Designing a minibinder for a helical face of FliJ

A lone tyrosine is the only aromatic residue in the binding site on the flagellar protein FliJ from a Rhodospirillaceae bacterium. Around it, the helices present aliphatic side chains bordered by polar and charged ones, mostly basic.

Target sequence: MKSLATLIKLQKSKVDEQRVLLTKLQKQLVDIETQIQTLMDEQLQQRELLVKEPTMALTYDSYLKECLKRMDALEKRKKTVIYAVGIARDKLGELFEEQKRYELAEQNRIEEEEAEEQRRETHTLDEVGSVGFIRSRKRK

Starting binder, 92 residues: EREEEREERRALRRRLRRILIRIVANMDDDEDKELFKILMQVLMQAMEDVDDHGGPSPSTRKNLKEAFPLFLELAEEFDKDEELIEELEELI

In silico complex, binder last:
Amino acid sequence: MKSLATLIKLQKSKVDEQRVLLTKLQKQLVDIETQIQTLMDEQLQQRELLVKEPTMALTYDSYLKECLKRMDALEKRKKTVIYAVGIARDKLGELFEEQKRYELAEQNRIEEEEAEEQRRETHTLDEVGSVGFIRSRKRK
Amino acid sequence: EREEEREERRALRRRLRRILIRIVANMDDDEDKELFKILMQVLMQAMEDVDDHGGPSPSTRKNLKEAFPLFLELAEEFDKDEELIEELEELI
């Protein structure tokens, strides 16, 4: 039988693992957004070079087709990662709420144990006094 | 609910877990592994919903439908595993 303290430790590990996964997915998204911006900047630069170097027209059509293909792939990956971030975030919230429930249950158990210990202490003190008084009277 | 049906669902869940773990172990790209872990979470939630409520919740169904194309994109090597594909389609 697993103790509640063990369950809390396991749940905290799950929350931490999910937090790391969310952070890594968020980094993927930032990296994709950076790649998209870089590709857009490259396209603008190549357009400016085409104006200055007319011989680049020989390869520009092929370059543009490849850039559009790369941009399409990046946009598709971005949508996938956005979706994954949303799911990861929702799961993290669920795991954290479960952790809070376990922690509250443990706190309630501790408070009940403290109240029970206080009652036993009071009862023991009352019994000692009563026993002593009764014995004293019987000796006569 | 009949004990035979419960055992069948447990067996399916164990089989899916084993298949998904093997898939992640064979991936080389760390970023794809991260995305596939999200797919695993959605699939495991769907199996849990079947155990608890008799079927995936509306939000879990939405997540499954949105995740399925991602799964196919990430799992090109799984085109050869018809059993896996059929099992995933049954959940959807």

All structures and outcomes described here were computed, and none was measured in the laboratory. Mutations always refer to the binder, which met the target through its second and third helices. Each variant was made from and compared with the reference, the best design up to that point.

1. Glu34Gly removed a side chain that lay against target Leu21 and Lys24 and hydrogen-bonded to Gln28. The variant scored below the reference. Glycine only grazed target Leu21 and Leu25, so lost packing and hydrogen bonding were probably responsible, perhaps along with glycine's poor helix propensity.

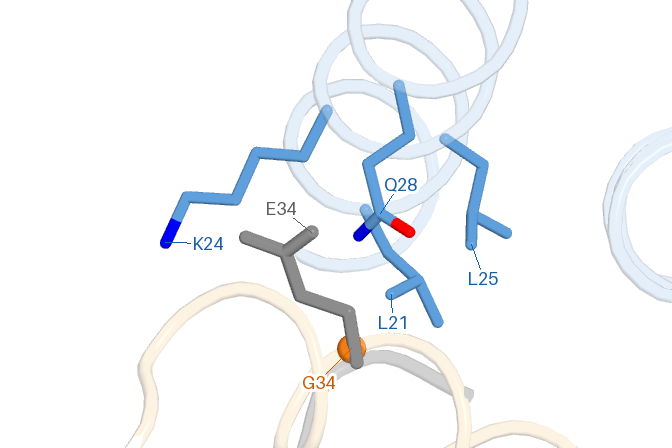
Glu34Gly near Leu21, Lys24, Leu25 and Gln28, with the old side chain gray, the new residue orange and target residues blue. Each close-up shows one of several predicted models, with close polar atoms joined by dashes; the text goes by what most predictions agree on, which may be fewer bonds.

2. Asp32Gln + Glu34Trp changed the same glutamate and an aspartate that formed a salt bridge with target Arg77. The predicted effect was strongly negative. The binder could no longer be placed with confidence. Either the lost charge pair or the bulky indole could have been the cause.

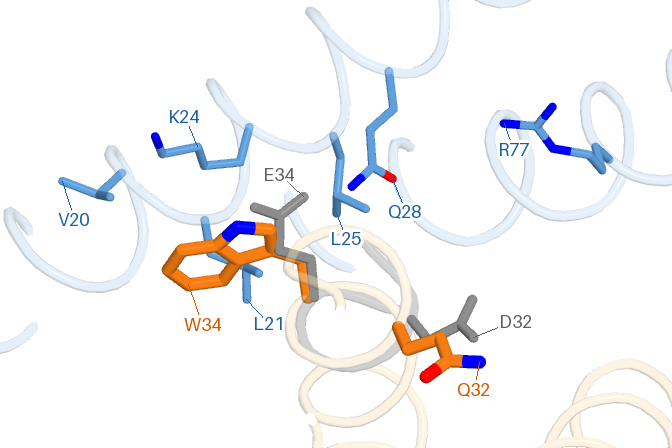
Asp32Gln + Glu34Trp with target Leu21, Lys24, Gln28 and Arg77.

3. Glu34Asp + Leu35Arg shortened the glutamate and replaced a leucine that touched target Leu25, Arg77, Thr80 and Val81. Predicted affinity was essentially unchanged. Asp34 preserved the glutamate's contacts, while Arg35 retained only target Arg77, a like charge. Backbone hydrogen bonds to target Gln28 and Tyr83 also disappeared. The contacts did not explain this tolerance.

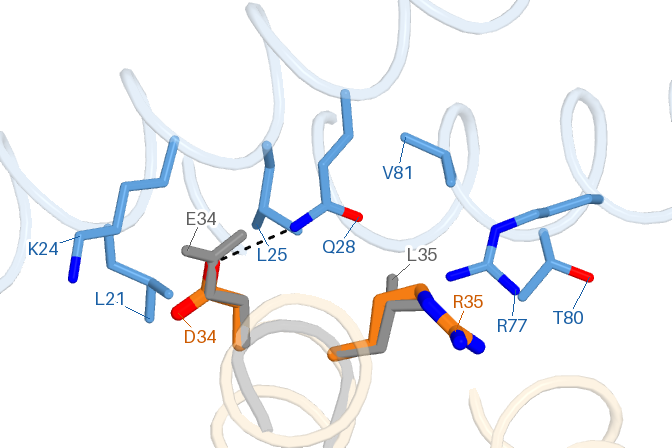
Glu34Asp + Leu35Arg with target Leu21, Leu25, Gln28 and Arg77.

4. Glu31Asp shortened a residue that rested on target Gln28, hydrogen-bonded to it through the backbone and sat near target Asp31. The variant scored level with the reference. Both Gln28 contacts survived, and the like charges were no longer close, suggesting that their repulsion had mattered little.

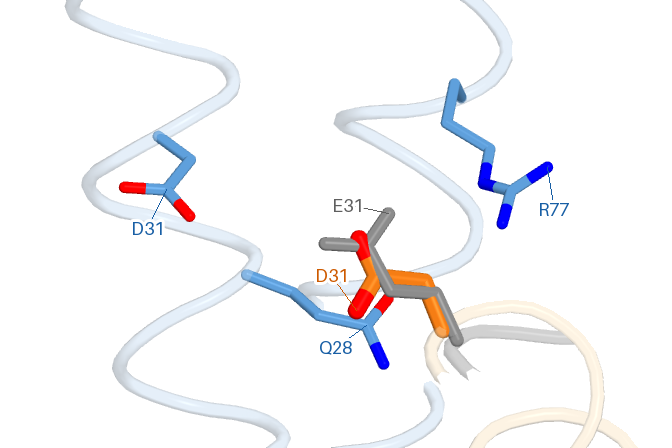
Glu31Asp with target Gln28, Asp31 and Arg77.

5. Glu66Gln neutralized a side chain lying against target Tyr83. The predicted effect was negligible. Glutamine, nearly identical in shape, packed on the same ring, so the contact apparently needed no charge.

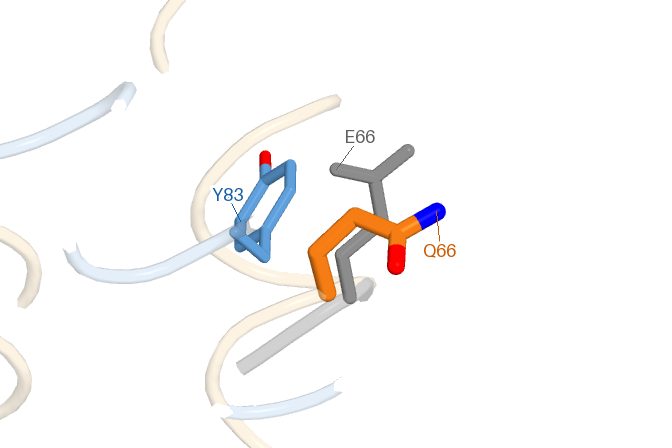
Glu66Gln beside target Tyr83.

6. Ala46Leu enlarged a second-helix residue that had no steady contact with the target. It was predicted to stabilize the complex, and the variant became the reference. Leu46 reached target Ile87, plausibly burying more nonpolar surface. The pose also shifted: binder Leu35 and Ile38 gained contact with target Gln28, and binder Leu39 with target Thr80, while binder Glu31 left Gln28 and Glu34 left Leu21. This rearrangement may have supplied part of the benefit.

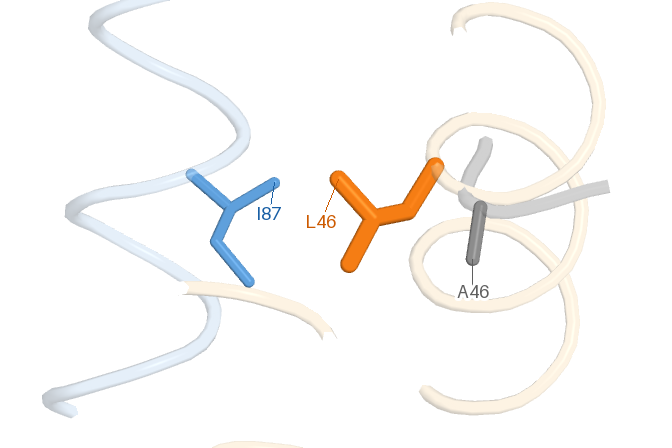
Ala46Leu beside target Ile87, with the old binder superimposed on the new pose.

7. Leu74Tyr put a ring in place of a leucine touching target Arg77 and Thr80. Predicted affinity was lower. Tyrosine kept only Arg77; binder Leu35 gained target Val81, but binder Val42 lost target Leu25. The ring probably fitted this space less well than the branched chain.

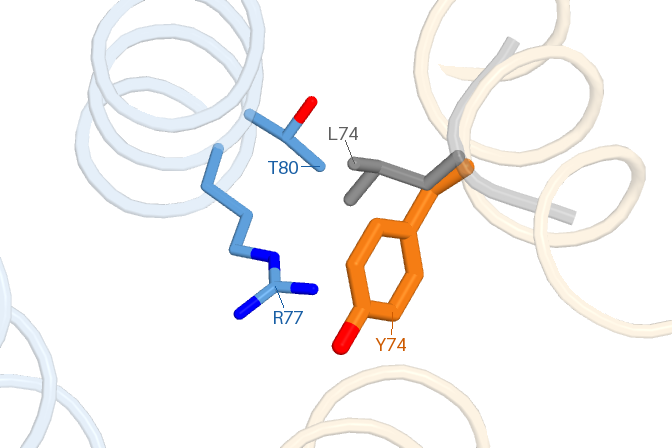
Leu74Tyr with target Arg77 and Thr80.

8. Glu66Ser + Glu77Ile replaced two glutamates. In the current reference, the first packed against and hydrogen-bonded to target Tyr83, and the second formed a salt bridge with target Arg77. The variant scored far below the reference. Ser66 touched target Tyr83 and Ile87, Ile77 found no steady partner, and the pose shifted, regaining some starting contacts at the expense of newer ones. The lost charge pair was a plausible cause, although the mutations were not tested separately.

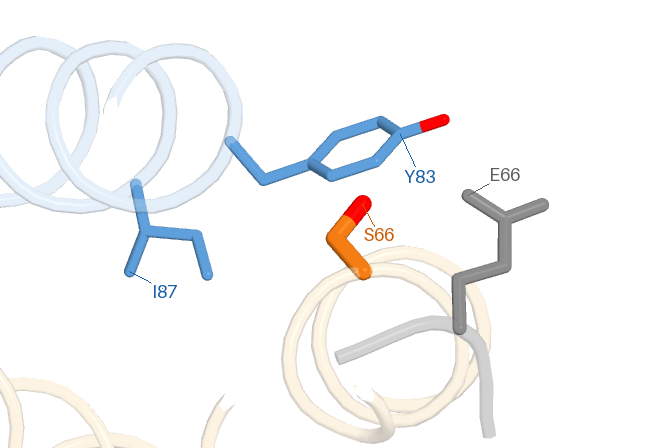
Glu66Ser with target Tyr83 and Ile87.

9. Val42Tyr enlarged a residue nestled among target Leu21, Leu25, Ala84 and Ile87. It was predicted to destabilize the complex severely. No reliable binding arrangement emerged, most likely because this nonpolar hollow had too little room for a phenol ring.

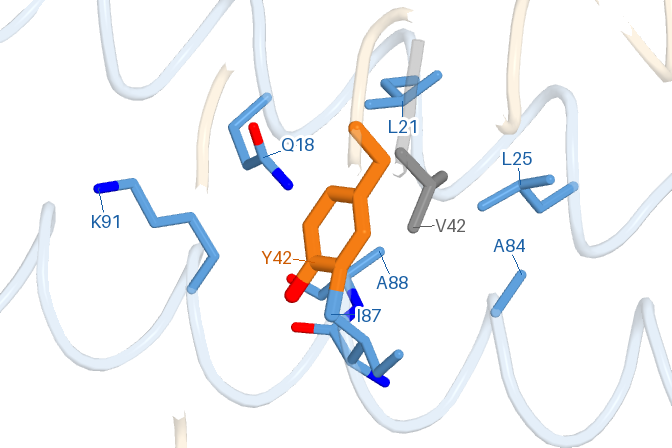
Val42Tyr amid target Leu21, Leu25, Ala84 and Ile87.

10. Glu66Ile placed a branched hydrocarbon where glutamate packed against and hydrogen-bonded to target Tyr83. Predicted affinity stayed about the same, and the reference was retained. Isoleucine kept the packing without the hydrogen bond, and binder Glu77 lost its salt bridge to target Arg77. Nonpolar contact with the ring may have offset these losses.

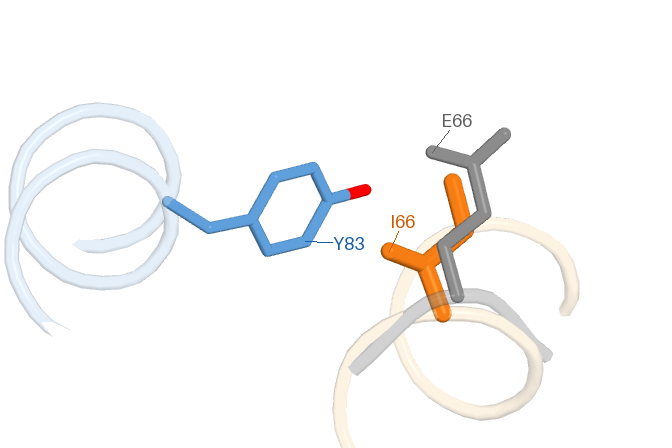
Glu66Ile beside target Tyr83.

11. Asp49Leu removed a carboxylate that lay against target Lys91 and formed a salt bridge with it, near the like-charged Glu94. The predicted effect was negative. Leucine still touched Lys91 but could not pair with its charge, which suggested that this charged edge suited a polar residue.

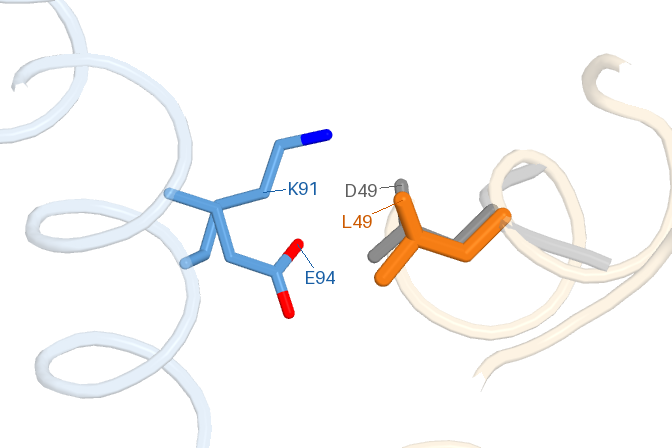
Asp49Leu with target Lys91 and Glu94.

12. Glu77Lys + Phe78Trp altered two neighbors of target Arg77, one forming a salt bridge with it and the other packing against it. Together they were expected to hurt. Lys77 put a positive charge near the arginine, Trp78 made no steady contact, and the pose shifted much as in variant 8. Repulsion, lost packing or both could have been responsible.

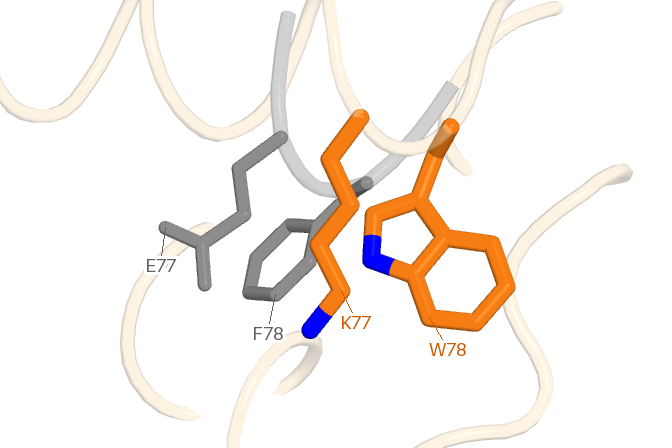
Glu77Lys + Phe78Trp, with the old binder superimposed on the new pose and no target residue near enough to draw.

13. Leu70Gly stripped away a side chain spanning target Lys79, Thr80 and Tyr83. Lower affinity was predicted. Glycine merely brushed Thr80, and binder Asn63 lost its hydrogen bond to target Tyr83. The leucine had probably filled the space beside the ring and steadied the third helix.

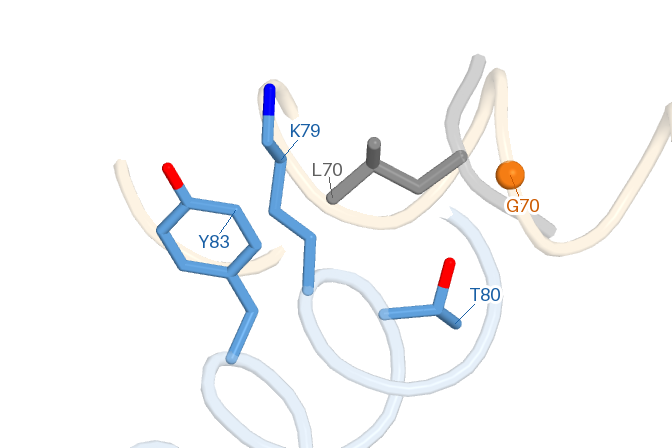
Leu70Gly with target Lys79, Thr80 and Tyr83.

14. Asn63Lys + Glu66Ile replaced two hydrogen-bond partners of target Tyr83; the asparagine also touched target Ile87, and the glutamate lay against the ring. This variant scored above the reference and took its place. Lys63 formed a salt bridge with target Asp90, and Ile66 packed on Tyr83, although binder Asp49 lost its bridge to target Lys91. Because Glu66Ile alone had been neutral, the lysine's new charge pair probably supplied the gain, possibly aided by the isoleucine.

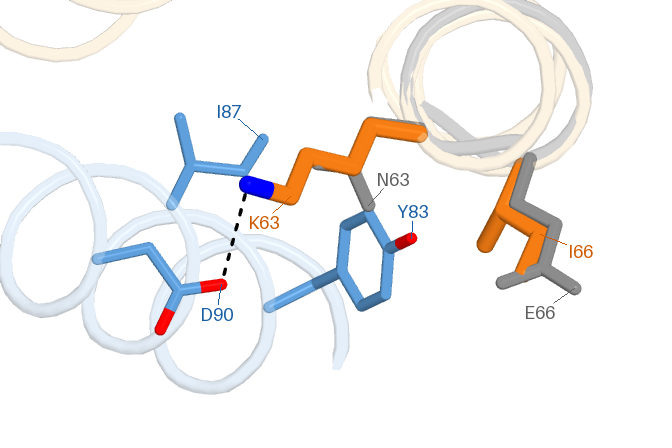
Asn63Lys + Glu66Ile with target Tyr83, Ile87 and Asp90.

15. Leu74Tyr was tried in the new reference, where the leucine still touched target Arg77 and Thr80. The mutation was again expected to hurt. Tyrosine lost Thr80, and binder Leu35 gained target Val81, as before. The repetition pointed to a poor local fit.

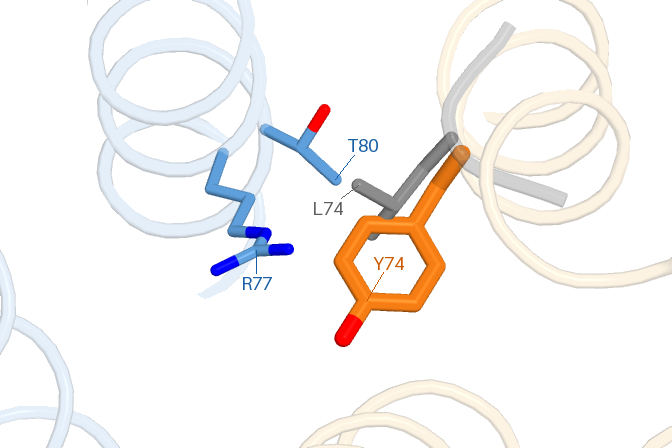
Leu74Tyr beside target Arg77 and Thr80.

16. Leu70Asn + Leu74Val changed the leucine lying across target Lys79, Thr80 and Tyr83 and the one touching Arg77 and Thr80. The predicted effect was negative. Both new residues touched only Thr80, with Asn70 adding a backbone hydrogen bond. Binder Asp49 regained its bridge to target Lys91, but binder Glu73 lost its packing and salt bridge with target Lys76. Reduced nonpolar coverage was the likely cost, though neither mutation could be singled out.

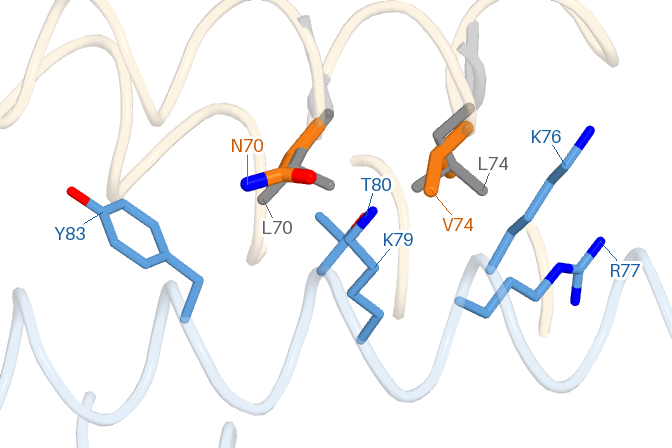
Leu70Asn + Leu74Val with target Lys76, Arg77, Lys79, Thr80 and Tyr83.

The best design was variant 14, carrying Ala46Leu + Asn63Lys + Glu66Ile. It scored far above the starting binder, and its interface was predicted with confidence.

Final sequence: EREEEREERRALRRRLRRILIRIVANMDDDEDKELFKILMQVLMQLMEDVDDHGGPSPSTRKKLKIAFPLFLELAEEFDKDEELIEELEELI

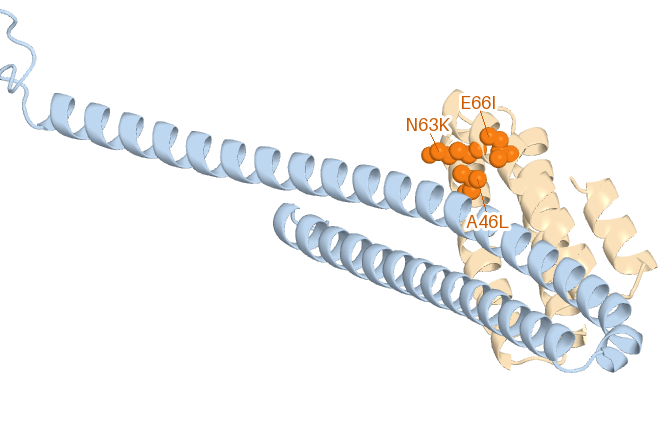
The final complex, with the target pale blue, the binder pale orange and side chains that differ from the start shown as orange spheres.

The predictions favor a closely fitted aliphatic core on this target. On the binder's second helix, this means a compact residue such as Val42 in the hollow formed by target Leu21, Leu25, Ala84 and Ile87, flanked by binder Ile38 and Leu39, with Leu46 reaching target Ile87. On the third helix, binder Leu70 and Leu74 cover the surface around target Thr80, and position 66 can meet target Tyr83 with glutamate, glutamine or isoleucine.

At the edges, the models favor complementary charge, most clearly binder Lys63 opposite target Asp90. Binder Asp32, Glu73 and Glu77 appear worth keeping beside target Lys76 and Arg77, although none was mutated alone. Aspartate was preferred to leucine at binder position 49, even though its salt bridge was absent from the final model. The changes to avoid, by these predictions, are tyrosine at binder positions 42 and 74, glycine at 34 and 70, and shrinking the two third-helix leucines together.